# Reading a greasy groove with charged edges: mutations in a small helical binder

This target surface poses a mixed chemical problem. Much of it is oily, lined with leucine, isoleucine, valine and alanine side chains, which favor nonpolar partners that shut out water. Along one edge sit several arginines, whose positive charge calls for something different. A binder has to serve both, and a side chain that suits one part may be wasted or harmful in another.

The target is an AraC family ligand binding domain-containing protein from Edwardsiella tarda, and the sequence shown may be one domain of it. The binder is a 92-residue miniprotein. Everything here is computed: the structures are models, and each verdict comes from a predictor's view of the interface, not from a laboratory measurement.

Target sequence: MEHPLIAPHIAASRYGAIVIARTIEPTGRLAQKHSHSRGQLVCTFNGVMIIQLAEGAWLLLPRYLLWLPPHHPHCLQSPAQPATGIALYIRPRACIRLPRQPCILPLSSLLQVALQRALT

Starting binder sequence: MSEEEIDRLLEEMERKYVVNPKAKPAFAVLIYAAGVALAHLGYDEEKIEEVAEKLAEEMRAHGLKVENAEELAKDLRKLYKAMKENDYFYEE

Here is the predicted structure of the unmutated complex.
């Protein structure tokens, strides 16, 4: 079982107000929760992701966006098979118009396709 | 030409498109998501118009007020030009 630490170093990046990352989450048991100064938007294109928060475990399905505010502790897990998707790491200044609590937003298929093209 | 210009443009758009305060959380999320796609497409003007049509439908579905996609496209061209000039999106 692999637990790459991609999110922390991306979240600390000095480049760009919004950093676009392609992430393949490890399967199976998760590492410890972590936090970072950048807010995080996550969308899966295939597969399911479990988000471990202090508020409980949330399930992220395709056609939904997960929002995690700056500094909110979390851990992302793909339960049985690797999930593919995209993560945006948003500088705190760019988060002032985004929600202050974690949430899940539905997406239409049209906008999901646009996000998926960002991966190509 | 700076992040301040981007903040100002977003503020102007928020006043125009967010009439119902319950829709405010979706505004920036949708604009940033569309911006990711356009950054990958090189901020092509034809693609901005195509994206504006789809984004207008998505915004309405989230309770944002968009009367026509042409007005949104004009706002998006200004915003995304400023974002491009400031390297707002960085692909890891």
């Amino acid at each position: 079982m692999e637990h790459p630490l991609i999110a922390p170093h991306i979240a600390a990046s000095r480049y760009g107000a919004i950093v676009i990352a392609r992430t393949i989450e490890p399967t199976g048991r998760l590492a410890q929760k972590h936090s970072h100064s950048r807010g995080q938007l996550v969308c899966t294109f295939n597969g399911v992701m479990i988000i471990q928060l202090a508020e409980g475990a949330w399930l992220l399905l395709p056609r939904y966006l997960l929002w995690l505010p700056p500094h909110h502790p979390h851990c992302l897990q793909s339960p049985a098979q690797p999930a593919t998707g995209i993560a945006l790491y948003i500088r705190p200044r760019a988060c002032i118009r985004l929600p202050r609590q974690p949430c899940i937003l539905p997406l239409s298929s049209l906008l999901q396709v646009a996000l998926q093209r960002a991966l190509t | 030409m700076s992040e301040e210009e981007i903040d100002r443009l977003l503020e102007e758009m928020e006043r125009k498109y967010v009439v119902n305060p319950k829709a405010k959380p979706a505004f920036a999320v949708l604009i940033y998501a569309a911006g990711v796609a356009l950054a990958h497409l090189g901020y092509d003007e034809e693609k901005i118009e195509e994206v504006a049509e789809k984004l207008a439908e998505e915004m309405r579905a989230h309770g944002l007020k968009v009367e026509n996609a042409e007005e949104l496209a004009k706002d998006l061209r200004k915003l995304y030009k400023a974002m491009k000039e400031n390297d707002y999106f960085y692909e890891e």

In the starting model, the binder's helix 1 points acidic residues at target arginines, helix 2 lies across the oily surface, helix 3 flanks it, and the tail pairs as a strand with the target's Ile18 to Ile20. Each candidate below changes the running best, which at first is this starting design.

## V36Y

Binder Val36, on helix 2, packs against target Ile20, Leu88 and Leu115. Does V36Y, which puts a large aromatic ring there, do anything to binding at all?

Yes, it is predicted to weaken it, and the starting design remains the running best. Tyr36 keeps Ile20 and Leu115 and adds Ala114 and Ala118, but loses Leu88. Nearby, binder Val29 loses target Leu41 and Leu98. The ring is probably too bulky for this spot.

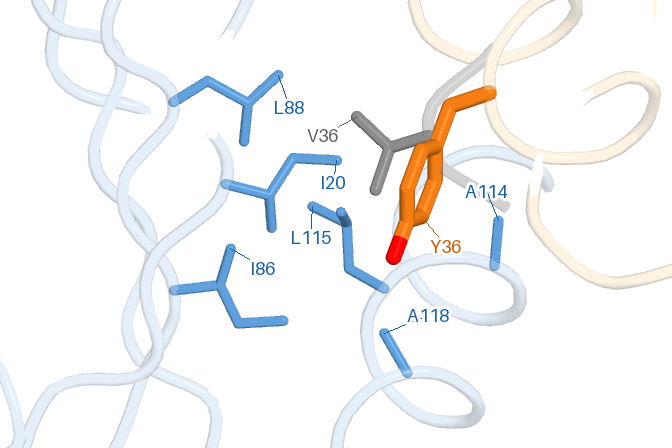
Close-up of V36Y, with the old side chain in gray, the new one in orange and target residues including Ile20, Leu88, Leu115 and Ala118 in blue. Here and below, any dashes link polar atoms that lie close in one sampled model; a bond that most other predictions lack is treated as absent in the text.

## L30I with V36I

Two helix 2 mutations come together here: L30I, where binder Leu30 only grazes target Leu107 and Leu111, and V36I, at the position just discussed. Summarize the consequence for the target.

Sharply reduced binding is predicted, so the running best is unchanged. Ile30 has no steady target contact. Ile36 reaches Ile18, Ile20 and Leu88 but gives up Leu115, and binder Phe89 loses Ile20. The pair cannot be separated, though extra bulk at 36 may again be part of the trouble.

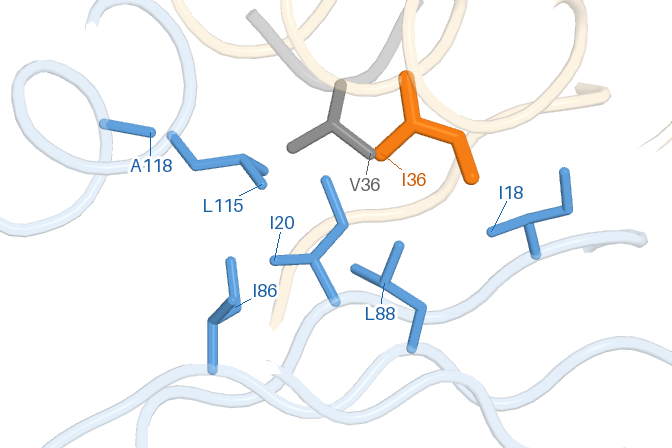
Close-up of V36I, with target residues including Ile18, Ile20, Leu88 and Leu115.

## D7S

Binder Asp7, on helix 1, forms a salt bridge with target Arg93. Say we engineer D7S into the binder. Gain, loss, or no real change?

A loss, according to the prediction, and the running best stays put. Ser7 merely grazes target Arg97, and the bridge to Arg93 is gone. Serine is small and uncharged, so the likely cost is an unanswered arginine.

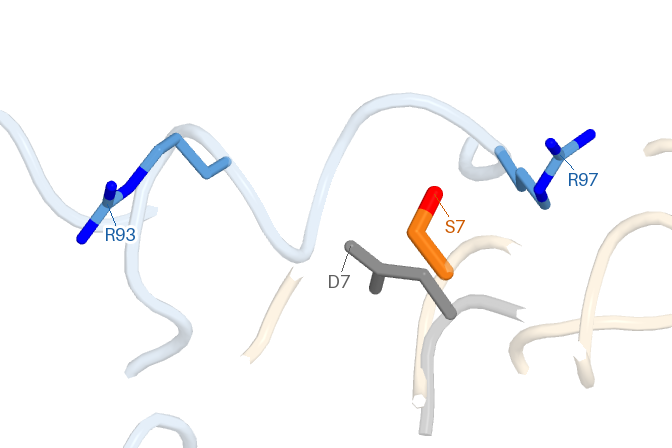
Close-up of D7S, with target residues Arg93 and Arg97.

## D87Q

Binder Asp87 sits in the loop leading into the tail strand, lightly touching target Gly16 and Ala17. If we swap in D87Q, does the binder hold the target any differently?

Not really; the predicted binding is about the same, and the running best is kept. Gln87 makes similarly light contacts, now also with Tyr15. A side chain that leans so little on the target plausibly has little to lose when its charge is removed.

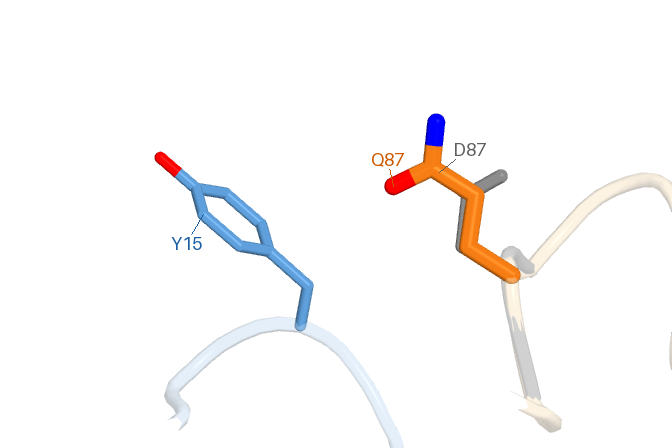
Close-up of D87Q, with target residue Tyr15.

## A28M

Binder Ala28, on helix 2, packs on target Arg97 and Leu98. Does A28M, a much longer side chain, do anything to binding?

Yes, it is predicted to weaken it, and the running best does not move. Met28 touches the same two residues, so the added length wins no new partner. Meanwhile binder Val29 loses Leu98 and binder Ala37 loses Ala114. The extra bulk may be disturbing its neighbors.

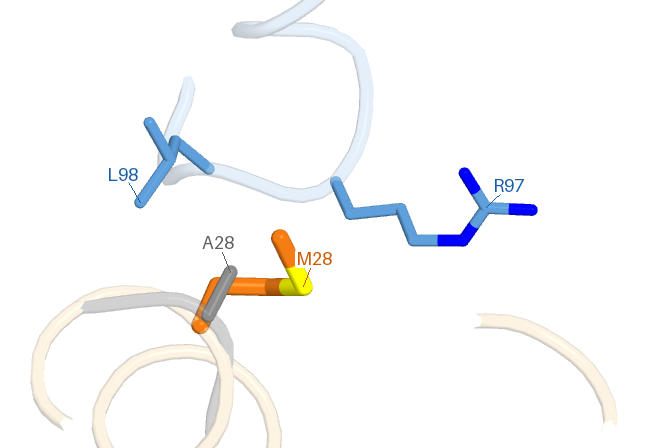
Close-up of A28M, with target residues Arg97 and Leu98.

## V29M

One position along, binder Val29 packs on target Leu41, Leu98 and Leu105. What is the consequence of V29M?

Enhanced binding is predicted, and this candidate becomes the running best. Met29 keeps all three partners and adds Leu65, Trp67, Pro99 and Cys103. Binder Ala26, Leu30 and His62 also gain contact with Leu105. A longer nonpolar side chain seems able to fill more of this oily region.

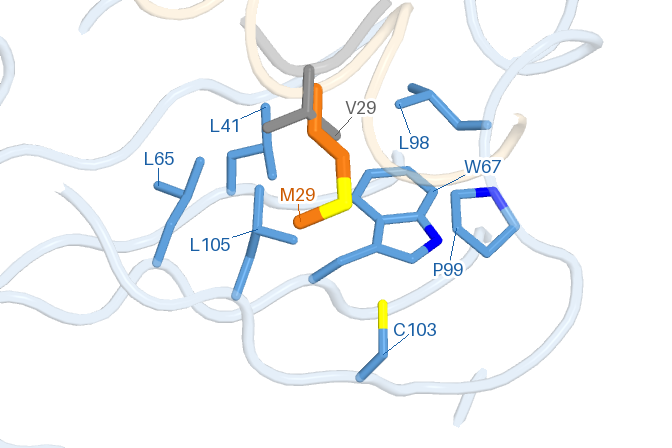
Close-up of V29M, with target residues Leu41, Leu65, Trp67, Leu98, Pro99, Cys103 and Leu105.

## E58S

Binder Glu58, on helix 3, packs on target Leu107, Ser108 and Leu111, and its side chain hydrogen-bonds to Ser108, including its backbone. Suppose E58S is built in. Gain, loss, or no real change?

No real change is predicted, and the V29M design stays the running best. Ser58 only grazes the same three residues, and the hydrogen bonds vanish. Those bonds look good in the model, yet they seem to add little, perhaps because polar groups there can be satisfied by water instead.

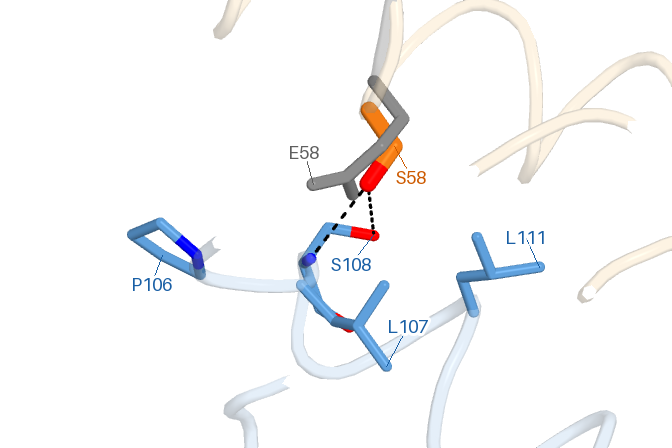
Close-up of E58S, with target residues Pro106, Leu107, Ser108 and Leu111.

## L41M

Binder Leu41, on helix 2, has no steady target contact. With L41M swapped in, does the binder hold on any differently?

About the same as before, by prediction, so the running best stands. Met41 just brushes target Ala118. One nonpolar side chain has replaced another of similar size at the margin of the interface.

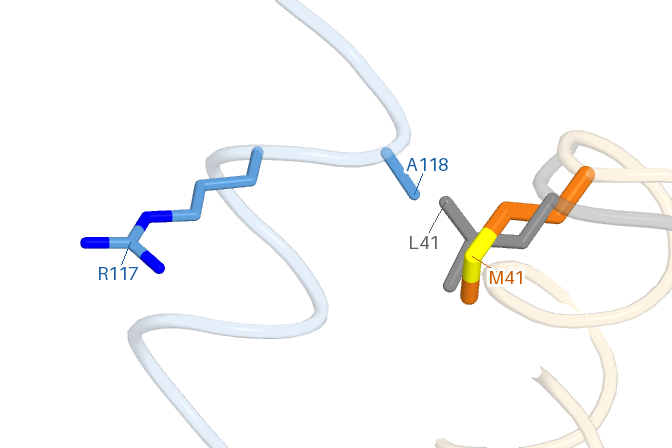
Close-up of L41M, with target residues Arg117 and Ala118.

## M29E

Binder Met29 now touches target Leu41, Leu65, Trp67, Leu98, Pro99, Cys103 and Leu105. Does M29E, which puts a negative charge there, do anything to binding?

Yes, it is predicted to weaken it severely, and Met29 is retained. Of all those partners, Glu29 keeps only Leu65. The likely reason is that a charged group is poorly suited to nonpolar surroundings.

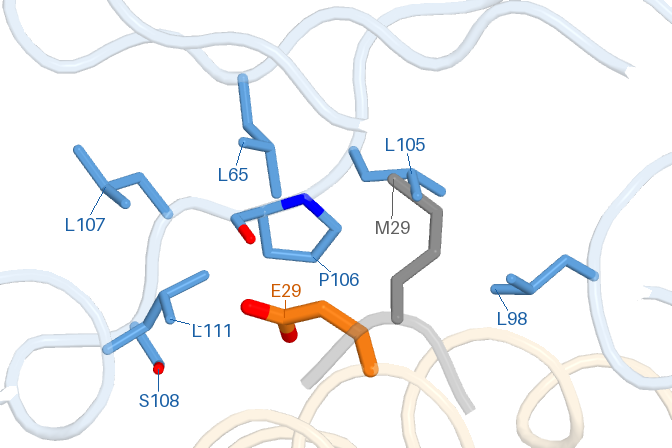
Close-up of M29E, with target residues including Leu65, Leu98, Leu105 and Leu107.

## V36T

In the running best, binder Val36 packs on target Ile20 and Leu88. Summarize the effect of V36T, which keeps the size similar but adds a hydroxyl.

Improved binding is predicted, and V36T joins V29M in the running best. Yet Thr36 packs on the same two residues, Ile20 and Leu88, so the contacts do not explain the gain. They show only that this modest, slightly polar side chain fits without disturbing them.

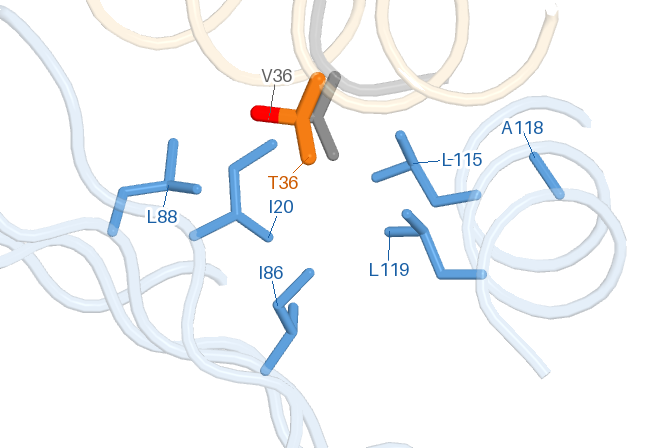
Close-up of V36T, with target residues including Ile20, Leu88, Leu115 and Ala118.

## E91K

Binder Glu91, on the tail strand, packs on target Ile20 and forms a salt bridge with target Arg22. Say E91K reverses its charge. Gain, loss, or no real change?

No real change is predicted, and Glu91 stays in the running best. Lys91 only grazes Ile20, and the bridge to Arg22 is lost. That bridge may contribute little on its own.

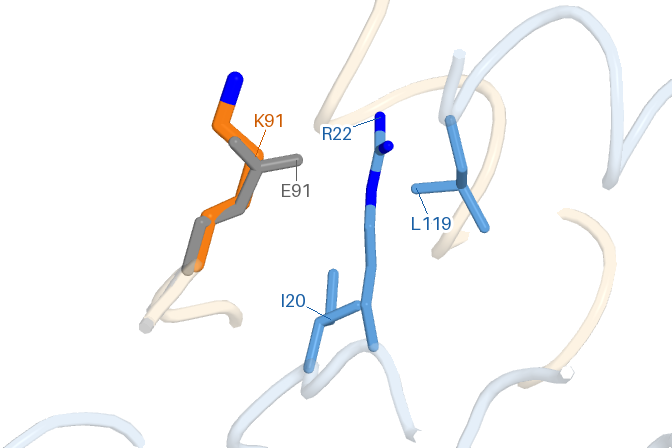
Close-up of E91K, with target residues Ile20, Arg22 and Leu119.

## H62N with Y88W

Two mutations arrive together. Binder His62, on helix 3, packs on target Leu105 and Pro106 and hydrogen-bonds to the backbone of Pro106; H62N shortens it. Binder Tyr88, in the loop before the tail strand, packs on target Ala17 and Ile18 and pairs with them backbone to backbone; Y88W enlarges it. Does the pair change the hold on the target?

Yes, the hold is predicted to loosen, and neither mutation is kept. Asn62 retains Leu105 but loses both contacts with Pro106. Trp88 keeps its pairing and adds Ala94. The loss at 62 is a plausible cause, but the two effects cannot be told apart.

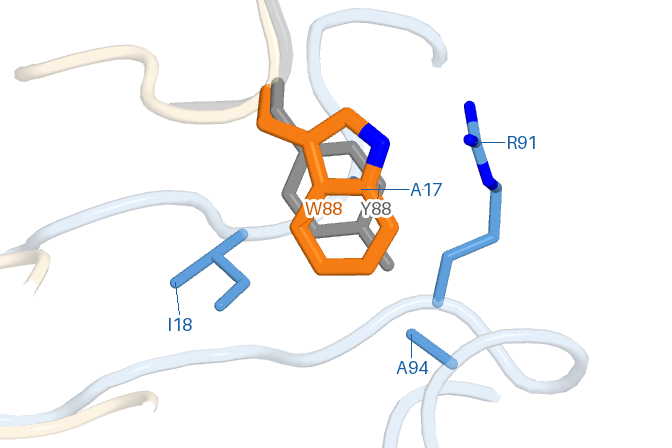
Close-up of Y88W, with target residues Ala17, Ile18, Arg91 and Ala94.

## D87G

Back in the loop, binder Asp87 still lightly touches target Gly16 and Ala17. Does D87G, which removes the side chain altogether, do anything to binding?

Yes, it is predicted to weaken it, so Asp87 remains. Direct contacts at 87 stay slight, but binder His40 loses its hydrogen bond to the backbone of Ala118, and binder Glu92 loses Ile10. Glycine's flexibility may unsettle the loop, though the contacts cannot prove it.

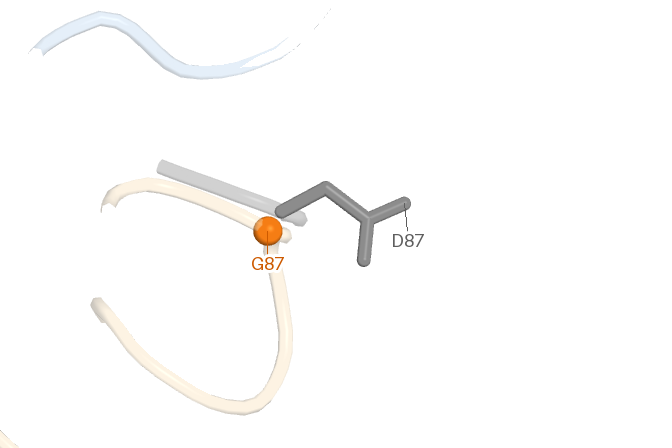
Close-up of D87G, where no target residue is close enough to be drawn.

## A33V

Binder Ala33, on helix 2, grazes target Leu65 and Leu115. What does A33V, a slightly larger nonpolar residue, do for the target?

Binding is predicted to be essentially unaltered, and the running best keeps Ala33. Val33 packs properly on both leucines, while binder His62 loses Pro106. The small gain in oily contact may simply be offset elsewhere.

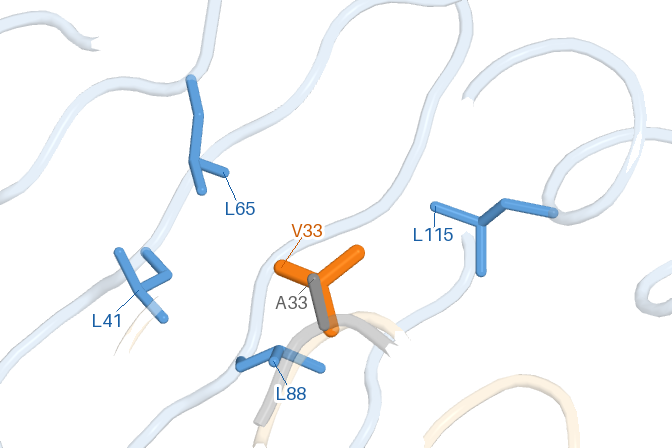
Close-up of A33V, with target residues Leu41, Leu65, Leu88 and Leu115.

## E58D

Binder Glu58 packs on target Leu107 and Ser108 and hydrogen-bonds to Ser108. Imagine E58D, the same charge on a shorter side chain. Gain, loss, or no real change?

No real change is predicted, and Glu58 stays. Asp58 keeps those packing contacts and hydrogen bonds and adds Leu111. With charge and contacts both preserved, a quiet result is reasonable.

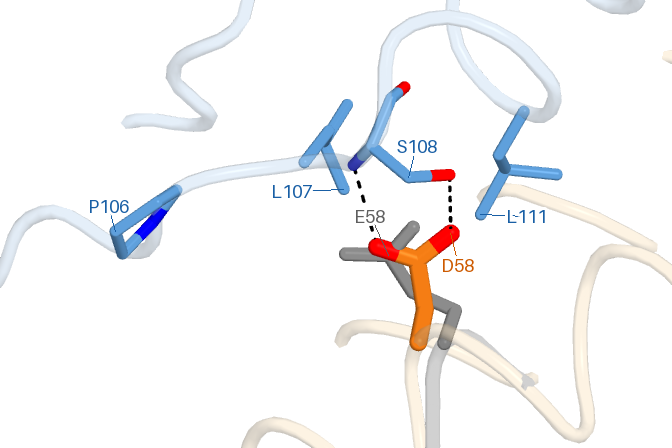
Close-up of E58D, with target residues Pro106, Leu107, Ser108 and Leu111.

## Y32E

Binder Tyr32, on helix 2, packs on target Ile18, Ile90 and Leu98, and its side chain hydrogen-bonds to the backbone of Ala94. If Y32E goes in, does the binder hold on any differently?

Yes, it is predicted to lose much of its hold, and Tyr32 is kept. Glu32 touches only Leu41 and Ile90, without the hydrogen bond. Binder Tyr88 also swaps its backbone pairing with Ile18 for one with Gly16. A charge probably cannot replace an aromatic ring among these nonpolar residues.

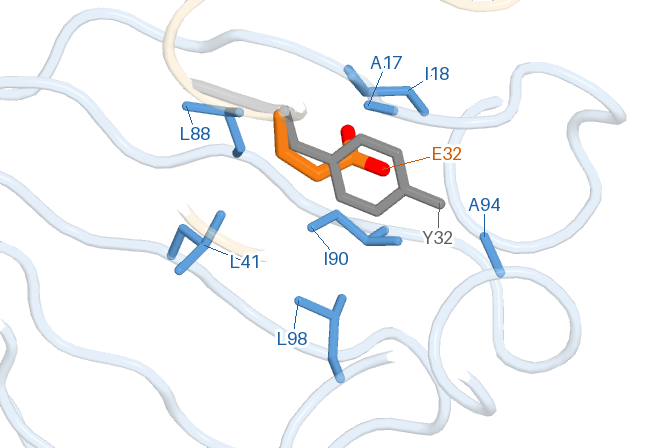
Close-up of Y32E, with target residues including Ile18, Leu41, Ile90, Ala94 and Leu98.

## K54F with E91K

K54F changes binder Lys54, on helix 3, which grazes target Leu110. E91K returns alongside it, replacing the Glu91 that packs on target Ile20 and bridges to Arg22. Do the two together do anything to binding?

Yes, they are predicted to strengthen it, and both enter the running best. Phe54 packs on Leu110 and Leu111. Lys91 now packs on Leu119 and hydrogen-bonds to the backbone of Ala118, Leu119 and Thr120. Since E91K alone was neutral, the aromatic ring on leucines may matter more, but K54F was never tried alone.

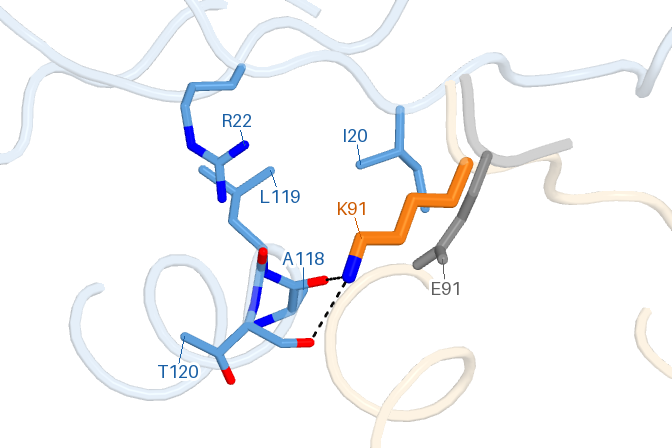
Close-up of E91K, with target residues Ile20, Arg22, Ala118, Leu119 and Thr120.

## E3Y with E11I

Both mutations fall on helix 1. Binder Glu3 bridges to target Arg91 and Arg93, and binder Glu11 packs on and bridges to Arg97. Summarize the consequence of E3Y and E11I together.

Unaltered binding is predicted, and the running best keeps both glutamates. Tyr3 packs on Ala17, Ile11 only grazes Arg97, and the salt bridges are gone. Some of this charge pairing may be dispensable, or one change may hide the cost of the other.

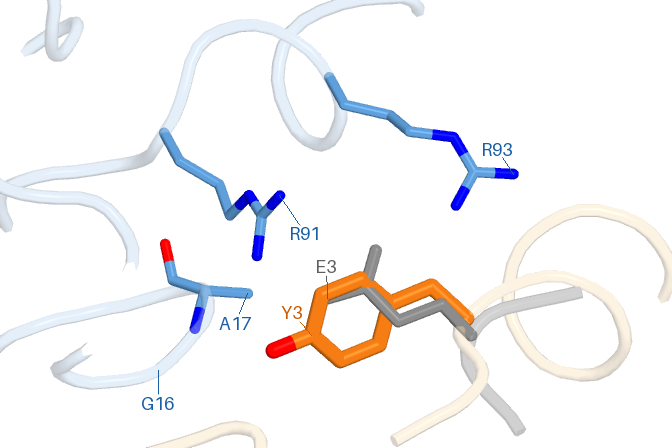
Close-up of E3Y, with target residues Gly16, Ala17, Arg91 and Arg93.

## What this target wants from a binder

The overall best is the starting design carrying V29M, V36T, K54F and E91K, predicted to bind far better than the start.

Best binder sequence: MSEEEIDRLLEEMERKYVVNPKAKPAFAMLIYAAGTALAHLGYDEEKIEEVAEFLAEEMRAHGLKVENAEELAKDLRKLYKAMKENDYFYKE

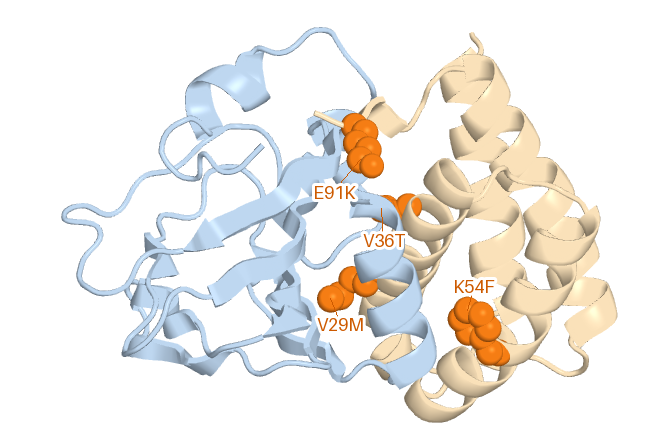
The whole complex, with the target in pale blue, the binder in pale orange and the side chains that differ from the start as orange spheres.

The predictions favor a helix 2 that serves the oily surface with side chains matched to each spot. Position 29 wants a long nonpolar residue: methionine beats valine, and glutamate is heavily penalized. Position 32 wants its tyrosine rather than a charge. Position 36 favors a modest side chain, with threonine ahead of valine; tyrosine does worse, as does isoleucine, though that was tried only alongside L30I. Position 28 is better left small than lengthened to methionine.

On helix 3, an aromatic residue at 54 looks promising against Leu110 and Leu111, though its gain came together with E91K. Position 58 tolerates serine or aspartate. Keeping His62 and Tyr88 is the cautious choice, since their joint replacement was unfavorable.

At the arginine edge, an acid at position 7 is favored over serine, while the acids at 3 and 11 could be replaced together without predicted harm. In the loop, position 87 accepts glutamine but not glycine. Above all, avoid placing charge in the nonpolar center, and do not assume that more bulk, or one more hydrogen bond, means a stronger predicted hold.